Designing a nanobody against nucleoside 2-deoxyribosyltransferase

The target, nucleoside 2-deoxyribosyltransferase: MTRLRIYTASKLHHAELWRQLRQDWPEFDWVSRWPTEHCGNIPDSDTFARWFWMQDIEDVSRCDVCVVFAVGDDHLRGALIEVGAAIALHKTVIVLGQHEDYGTWQWHSSVRRVRDLDELRTTLNLLAKHGVRGFAA

The starting nanobody, numbered sequentially like the target: EVQLVESGGGVVQPGGSLRLSCVASRITKKFQVMAWYRQTPGNQRDWLATIYPKGSTSYADSVKGRFTVSRDNAKNTVYLQMNSLRPEDTALYYCRDELRGYWGQGTLVTVSS

In silico complex, binder last:
Amino acid sequence: MTRLRIYTASKLHHAELWRQLRQDWPEFDWVSRWPTEHCGNIPDSDTFARWFWMQDIEDVSRCDVCVVFAVGDDHLRGALIEVGAAIALHKTVIVLGQHEDYGTWQWHSSVRRVRDLDELRTTLNLLAKHGVRGFAA
Amino acid sequence: EVQLVESGGGVVQPGGSLRLSCVASRITKKFQVMAWYRQTPGNQRDWLATIYPKGSTSYADSVKGRFTVSRDNAKNTVYLQMNSLRPEDTALYYCRDELRGYWGQGTLVTVSS
């Protein structure tokens, strides 16, 4: 009955991918608010920046799965903090793309890689059917 | 192994235009998230633009308004239209399959007066 809850982490300019997927894949509960609420824009004050980071970490805490979109030359800064929070909160992490500056965090038992969007959707549906605990084993 | 093949590079005067193309070297799955990069000697590759499966796009600030990425899904082809070219746009231009990690070998663009 309850849809799998997904937090998406990436560079801000990929917000359009996440907006598209939440329209095309309505079977999931896309709990990350950042792609729609600030449309990938940087907040224009310290007060709004602080509020957005509190919101983003709250959204991570509410998710079942954190999907990080990692591409070659991306210098992931904020997104890696969100991935670290997801790991610490015992969430499943899925890496979408090829992250050439990999870091050893990708070998954590909670982290899985998928090759493309077709595999991502299939994997998320399997997690929704069998539960995130089944894949973590 | 799939290899991406860029074409359309050449020599052009400042203010000129070029259109680059990117195809797979053989029959492959449909492109999903595709991007253009460029590289000057001695530097890392710079991201220029990304195109998503339904045709929406993102651009680096350095090229926004001058470059347009597009796709033809029936031909499994991605394009980069470059207008108002400047000498600093001189580079080797690469297409990349962002999710699968495939690169092309690049096509050279030279902008000189």

Every structure and outcome here came from computational prediction, and none was measured.

1. The first step changed the binder's Y to R at position 52 and R to Y at position 100. The calculation strongly disfavored it. Y52 had hydrogen-bonded to target H14 and lain against E16 and L17, while R100 had formed a salt bridge with target D116. The variant could not be placed reliably, so its contacts were unknown.

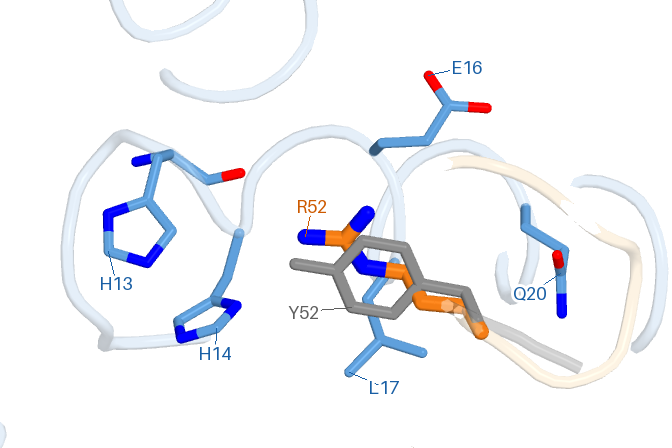
Y to R at position 52, overlaid on the earlier pose near target H14, E16 and L17, with the old side chain gray, the new one orange and target residues blue. Throughout, dashed lines are the polar contacts of just the one model drawn; the description keeps to bonds found in a majority of the models.

2. Changing P to N at position 53 and R to W at position 96 was predicted to destabilize the complex. N53 added a hydrogen bond to target Q20, and W96 rested on target G72. However, binder R100 lost its salt bridge to target D116, which may have outweighed those gains.

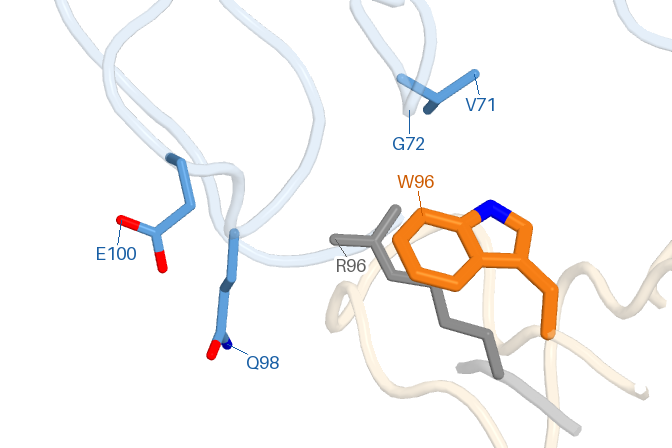
R to W at position 96, with target V71, G72, Q98 and E100.

3. Next came P to Y at position 53 and S to G at position 56, which the calculation favored. In CDR2, the proline had reached only target L117. The larger tyrosine also covered target L17, Q20, L21 and D24, hydrogen-bonding to D24 and the Q20 backbone. G56 gave up most contact with target E16. The tyrosine seemed the likelier contributor, and both changes entered the best design so far.

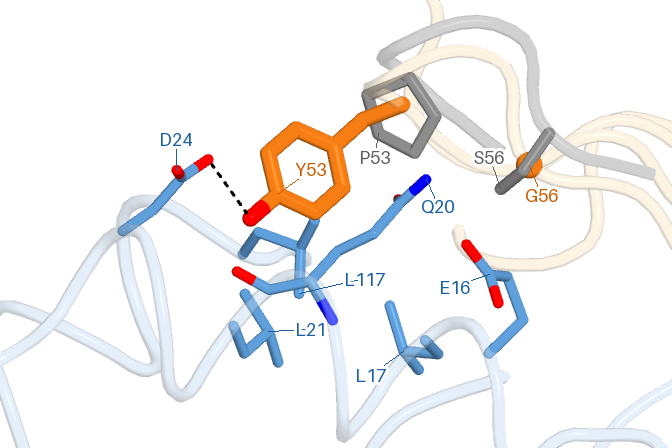
P to Y at position 53 and S to G at position 56, with target E16, L17, Q20, L21, D24 and L117.

4. We then changed K to I at position 29 and L to G at position 99, and the complex was predicted to be greatly destabilized. K29 had paired with target D116, and L99, in CDR3, had sat against target F69, L96 and D116. A charge and a hydrophobic side chain vanished together, and no dependable pose emerged.

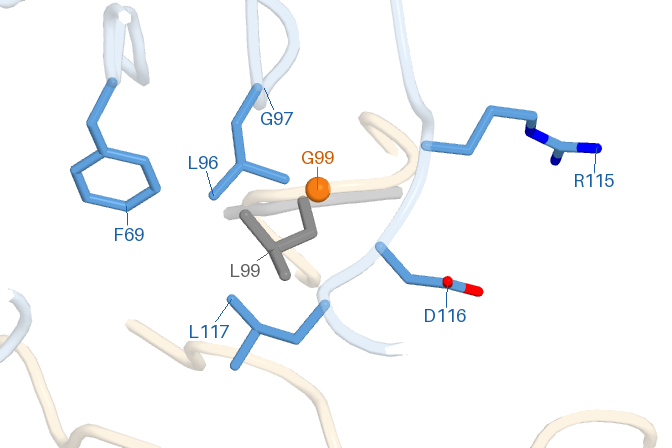
L to G at position 99, with target F69, L96 and D116.

5. R to Y at position 96, with L to Q at position 99, was heavily disfavored by the calculation. R96 had bonded to the target's Q98 backbone and E100, whereas tyrosine only grazed target V71 and G72. Q99 kept contact with target D116 but left F69 and L96.

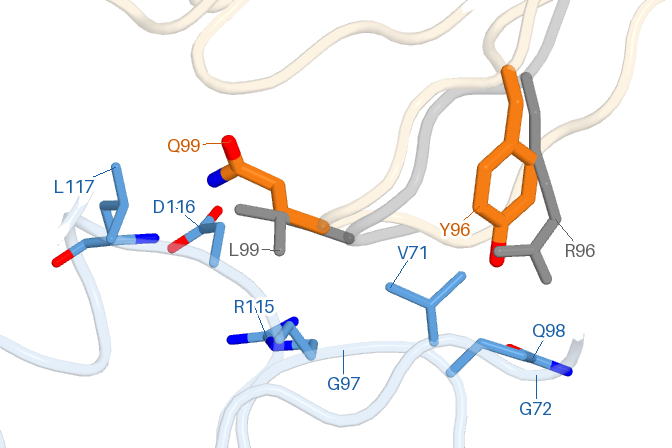
L to Q at position 99 and R to Y at position 96, with target V71, G72, Q98 and D116.

6. This step made L to Q at position 99 alone, and a large destabilization was predicted. Glutamine touched target L96 and D116 but not F69, and binder R96 lost its salt bridge to target E100. A polar amide was probably a poor substitute for leucine on this hydrophobic patch.

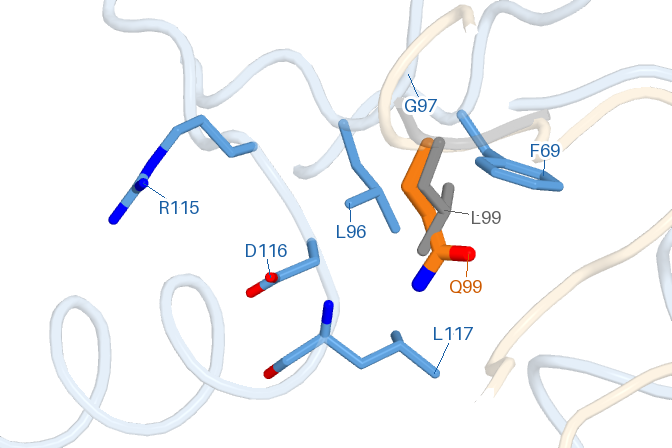
L to Q at position 99, with target F69, L96 and D116.

7. The calculation disfavored S to D at position 58. Serine had nestled against target H13 and hydrogen-bonded to its backbone. Aspartate still bonded to H13 but lost the snug fit, and binder R96 and W103 both let go of target E100.

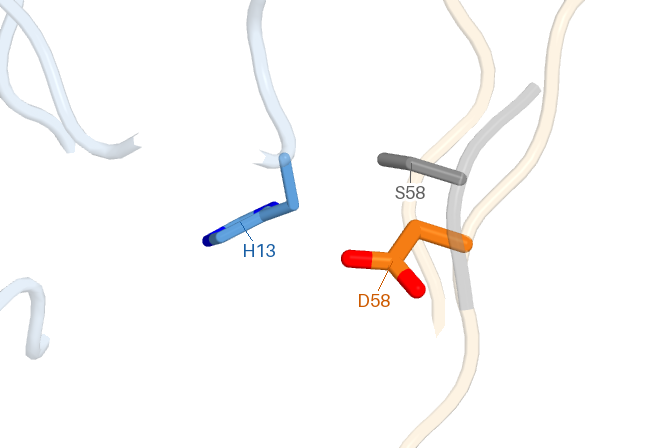
S to D at position 58, with target H13.

8. E to N at position 98 and L to V at position 99 left predicted stability about the same. N98 stayed against target V71, though a backbone hydrogen bond to target Q98 disappeared. V99 lost target L96 but held F69 and D116, suggesting that a smaller hydrophobic residue could serve. Neither change was kept.

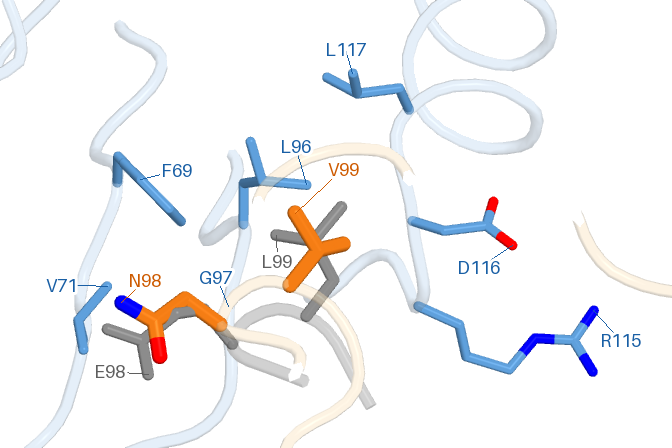
L to V at position 99 and E to N at position 98, with target F69, V71, L96 and D116.

9. T to Y at position 57, together with L to D at position 99, was predicted to destabilize the complex. Position 57 hardly engaged the target with either residue. D99 lost target F69, as glutamine had, although a new hydrogen bond to the target's L117 backbone may have partly compensated.

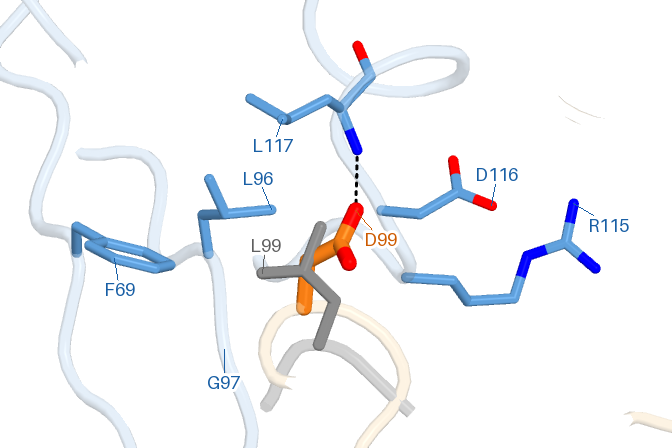
L to D at position 99, with target F69, L96, D116 and L117.

10. In CDR1, F to L at position 31 and V to I at position 33 were predicted to stabilize the complex. Neither residue at 31 made lasting contact. V33 had only brushed target F69, but the longer isoleucine settled against both F69 and L17, plausibly filling a hydrophobic gap. The pair was carried forward.

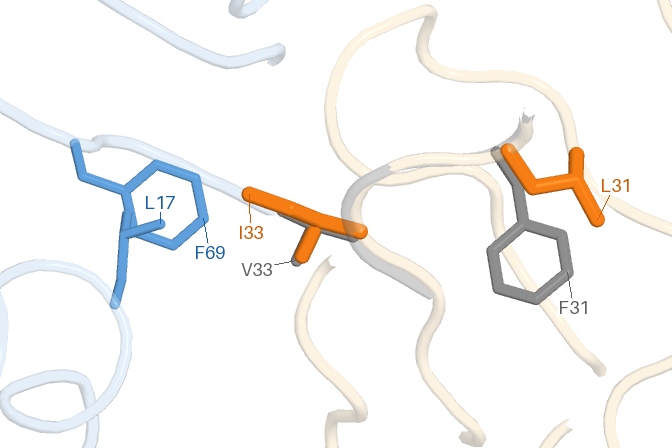
V to I at position 33 and F to L at position 31, with target L17 and F69.

11. S to R at position 58 was favored by the calculation. Arginine gave up the hydrogen bond to the target's H13 backbone, but still lay against H13 and reached target D73 and D74 to form salt bridges. That acidic loop might also explain why aspartate had fared poorly here. Elsewhere, binder I33 lost target L17, while binder Q32 gained a hydrogen bond to target D118. This became the best design so far.

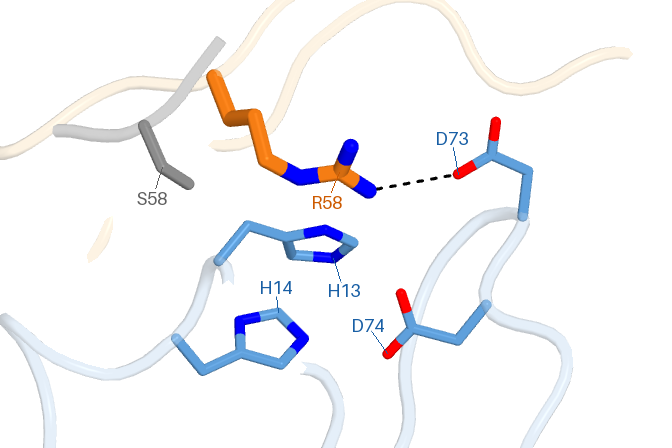
S to R at position 58, with target H13, H14, D73 and D74.

12. Changing Y to R at position 53 destabilized the modelled complex. Arginine made a salt bridge with target D24 but abandoned the ring's contacts with target L17, Q20, L21 and L117. Covering that largely hydrophobic surface apparently mattered more than pairing charges.

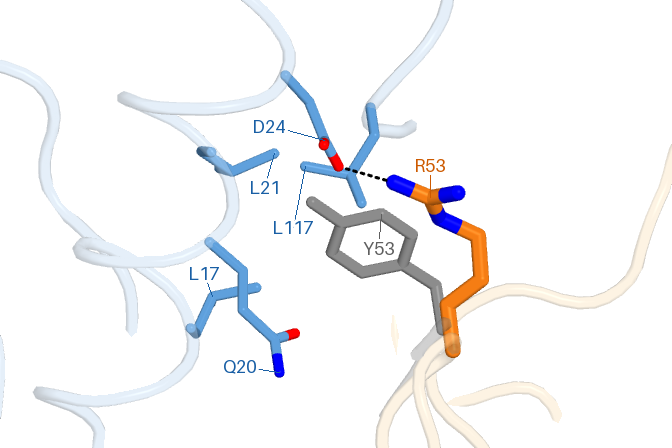
Y to R at position 53, with target L17, Q20, L21, D24 and L117.

13. For Q to N at position 32, the prediction was a sharp loss of stability. Glutamine had touched target D116 and L117 and hydrogen-bonded to D118 and the L117 backbone. Asparagine kept only the contact with L117. It carries the same amide but is one carbon shorter, so reach was the likely problem.

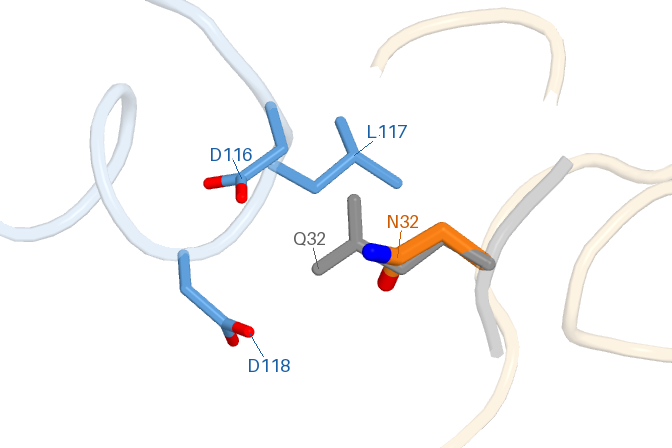
Q to N at position 32, with target D116, L117 and D118.

14. The calculation strongly disfavored Y to D at position 53 combined with E to L at position 98. D53 scarcely reached target L17 and L117, and put a negative charge near target D24. L98 lost glutamate's close contact with target V71 and the hydrogen bond to the G72 backbone. Binder R58 also parted from target D73, so the cost could have had several sources.

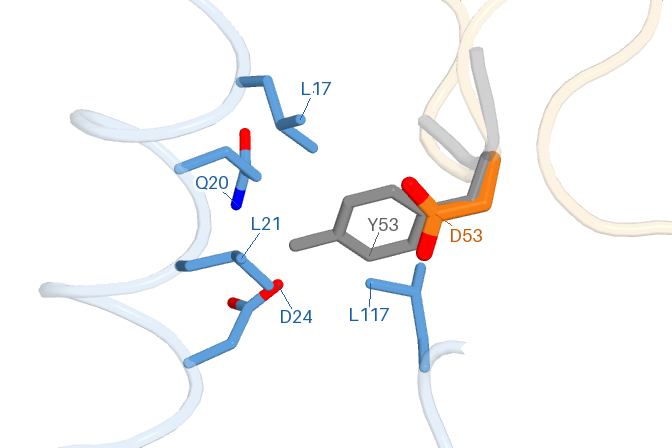
Y to D at position 53, with target L17, Q20, L21, D24 and L117.

15. Y to D at position 52 was predicted to destabilize the complex severely. Tyrosine had lain against target H14 and L17 and hydrogen-bonded to H14, while aspartate made no persistent contact. This lone change suggested that the site needed the ring's bulk and reach.

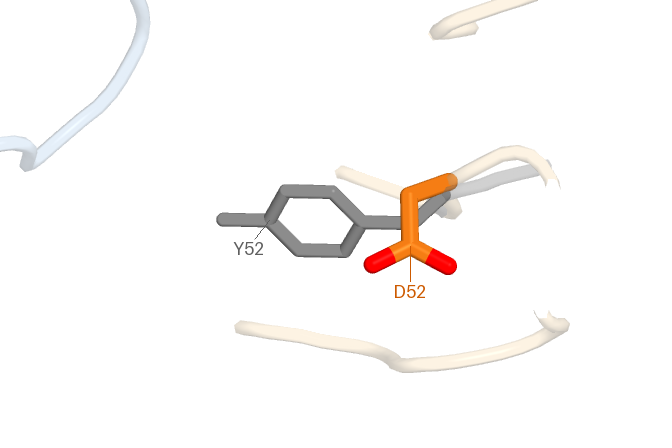
Y to D at position 52, with the old binder overlaid on the new pose and no target residue near enough to draw.

16. R to L at position 100 and G to E at position 101 were disfavored by a wide margin in the calculation. L100 touched target R115 but could not replace the salt bridge to D116. E101 gained contact with target Q98, yet binder W47, R58 and E98 lost contacts with the target's G72 and D73, hinting at a wider shift.

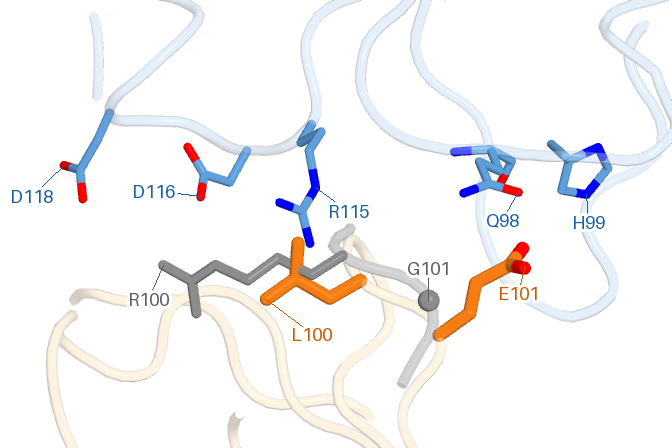
R to L at position 100 and G to E at position 101, with target Q98, R115 and D116.

17. With K to V at position 29 and Y to V at position 53, predicted stability fell steeply. K29 had by now been only marginally in contact, and V29 had no stable partner. Of the tyrosine's broad footprint, V53 retained only target L117, and binder Q32 slipped off target D116 and L117. Hydrophobicity without size appeared insufficient at 53.

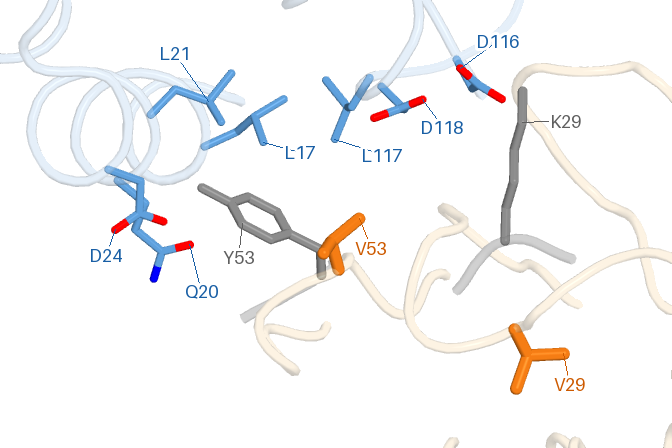
Y to V at position 53 and K to V at position 29, with target L17, Q20, L21, D24, D116 and L117.

18. L to F at position 99 and Y to F at position 102 were strongly disfavored by the calculation. F99 kept most of leucine's partners, including target F69, while F102 lacked the hydroxyl that had bonded to target R115. Binder W47 and E98 also lost hold of target G72. Either crowding at 99 or the missing hydroxyl could have been responsible.

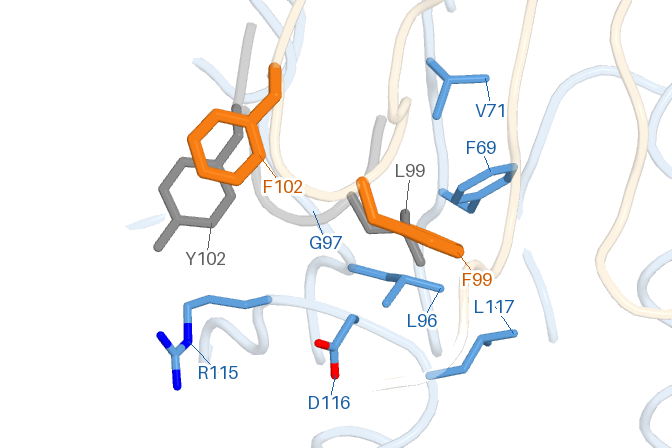
L to F at position 99 and Y to F at position 102, with target F69, L96, R115 and D116.

The best design overall came from step 11 and carried L31, I33, Y53, G56 and R58. The calculation favored it far above the start, with a confidently predicted interface.

Its sequence: EVQLVESGGGVVQPGGSLRLSCVASRITKKLQIMAWYRQTPGNQRDWLATIYYKGGTRYADSVKGRFTVSRDNAKNTVYLQMNSLRPEDTALYYCRDELRGYWGQGTLVTVSS

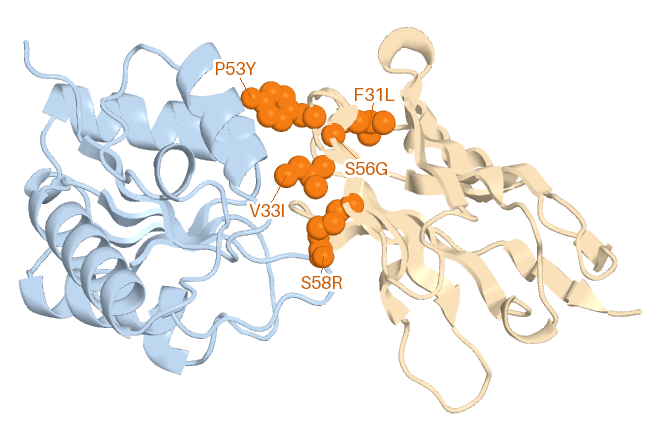
The final complex, with the target pale blue, the binder pale orange and side chains that differ from the start as orange spheres.

So what did this target want? The predictions favored tyrosines at binder positions 52 and 53, the first against target H14 and L17, the second spanning L17, Q20, L21 and L117 and bonding to D24. They favored aliphatic side chains at binder 33 and 99, beside target F69, and glutamine at 32, long enough to bond to the target's L117 backbone and D118.

Positive charges suited the target's aspartates: R58 met D73 and D74, R100 met D116, and the untested K54 met D24. Binder E98 and Y102 added hydrogen bonds to target G72 and R115, though neither was changed alone, and N98 was tolerated in an earlier pair.

The predictions argued against aspartate at 52 or 58, a shorter amide at 32, glutamine at 99, and trading the ring at 53 for a salt bridge. With less certainty, because the changes came in pairs, they also disfavored small residues at 53, glycine, aspartate or phenylalanine at 99, and removing the charge at 100.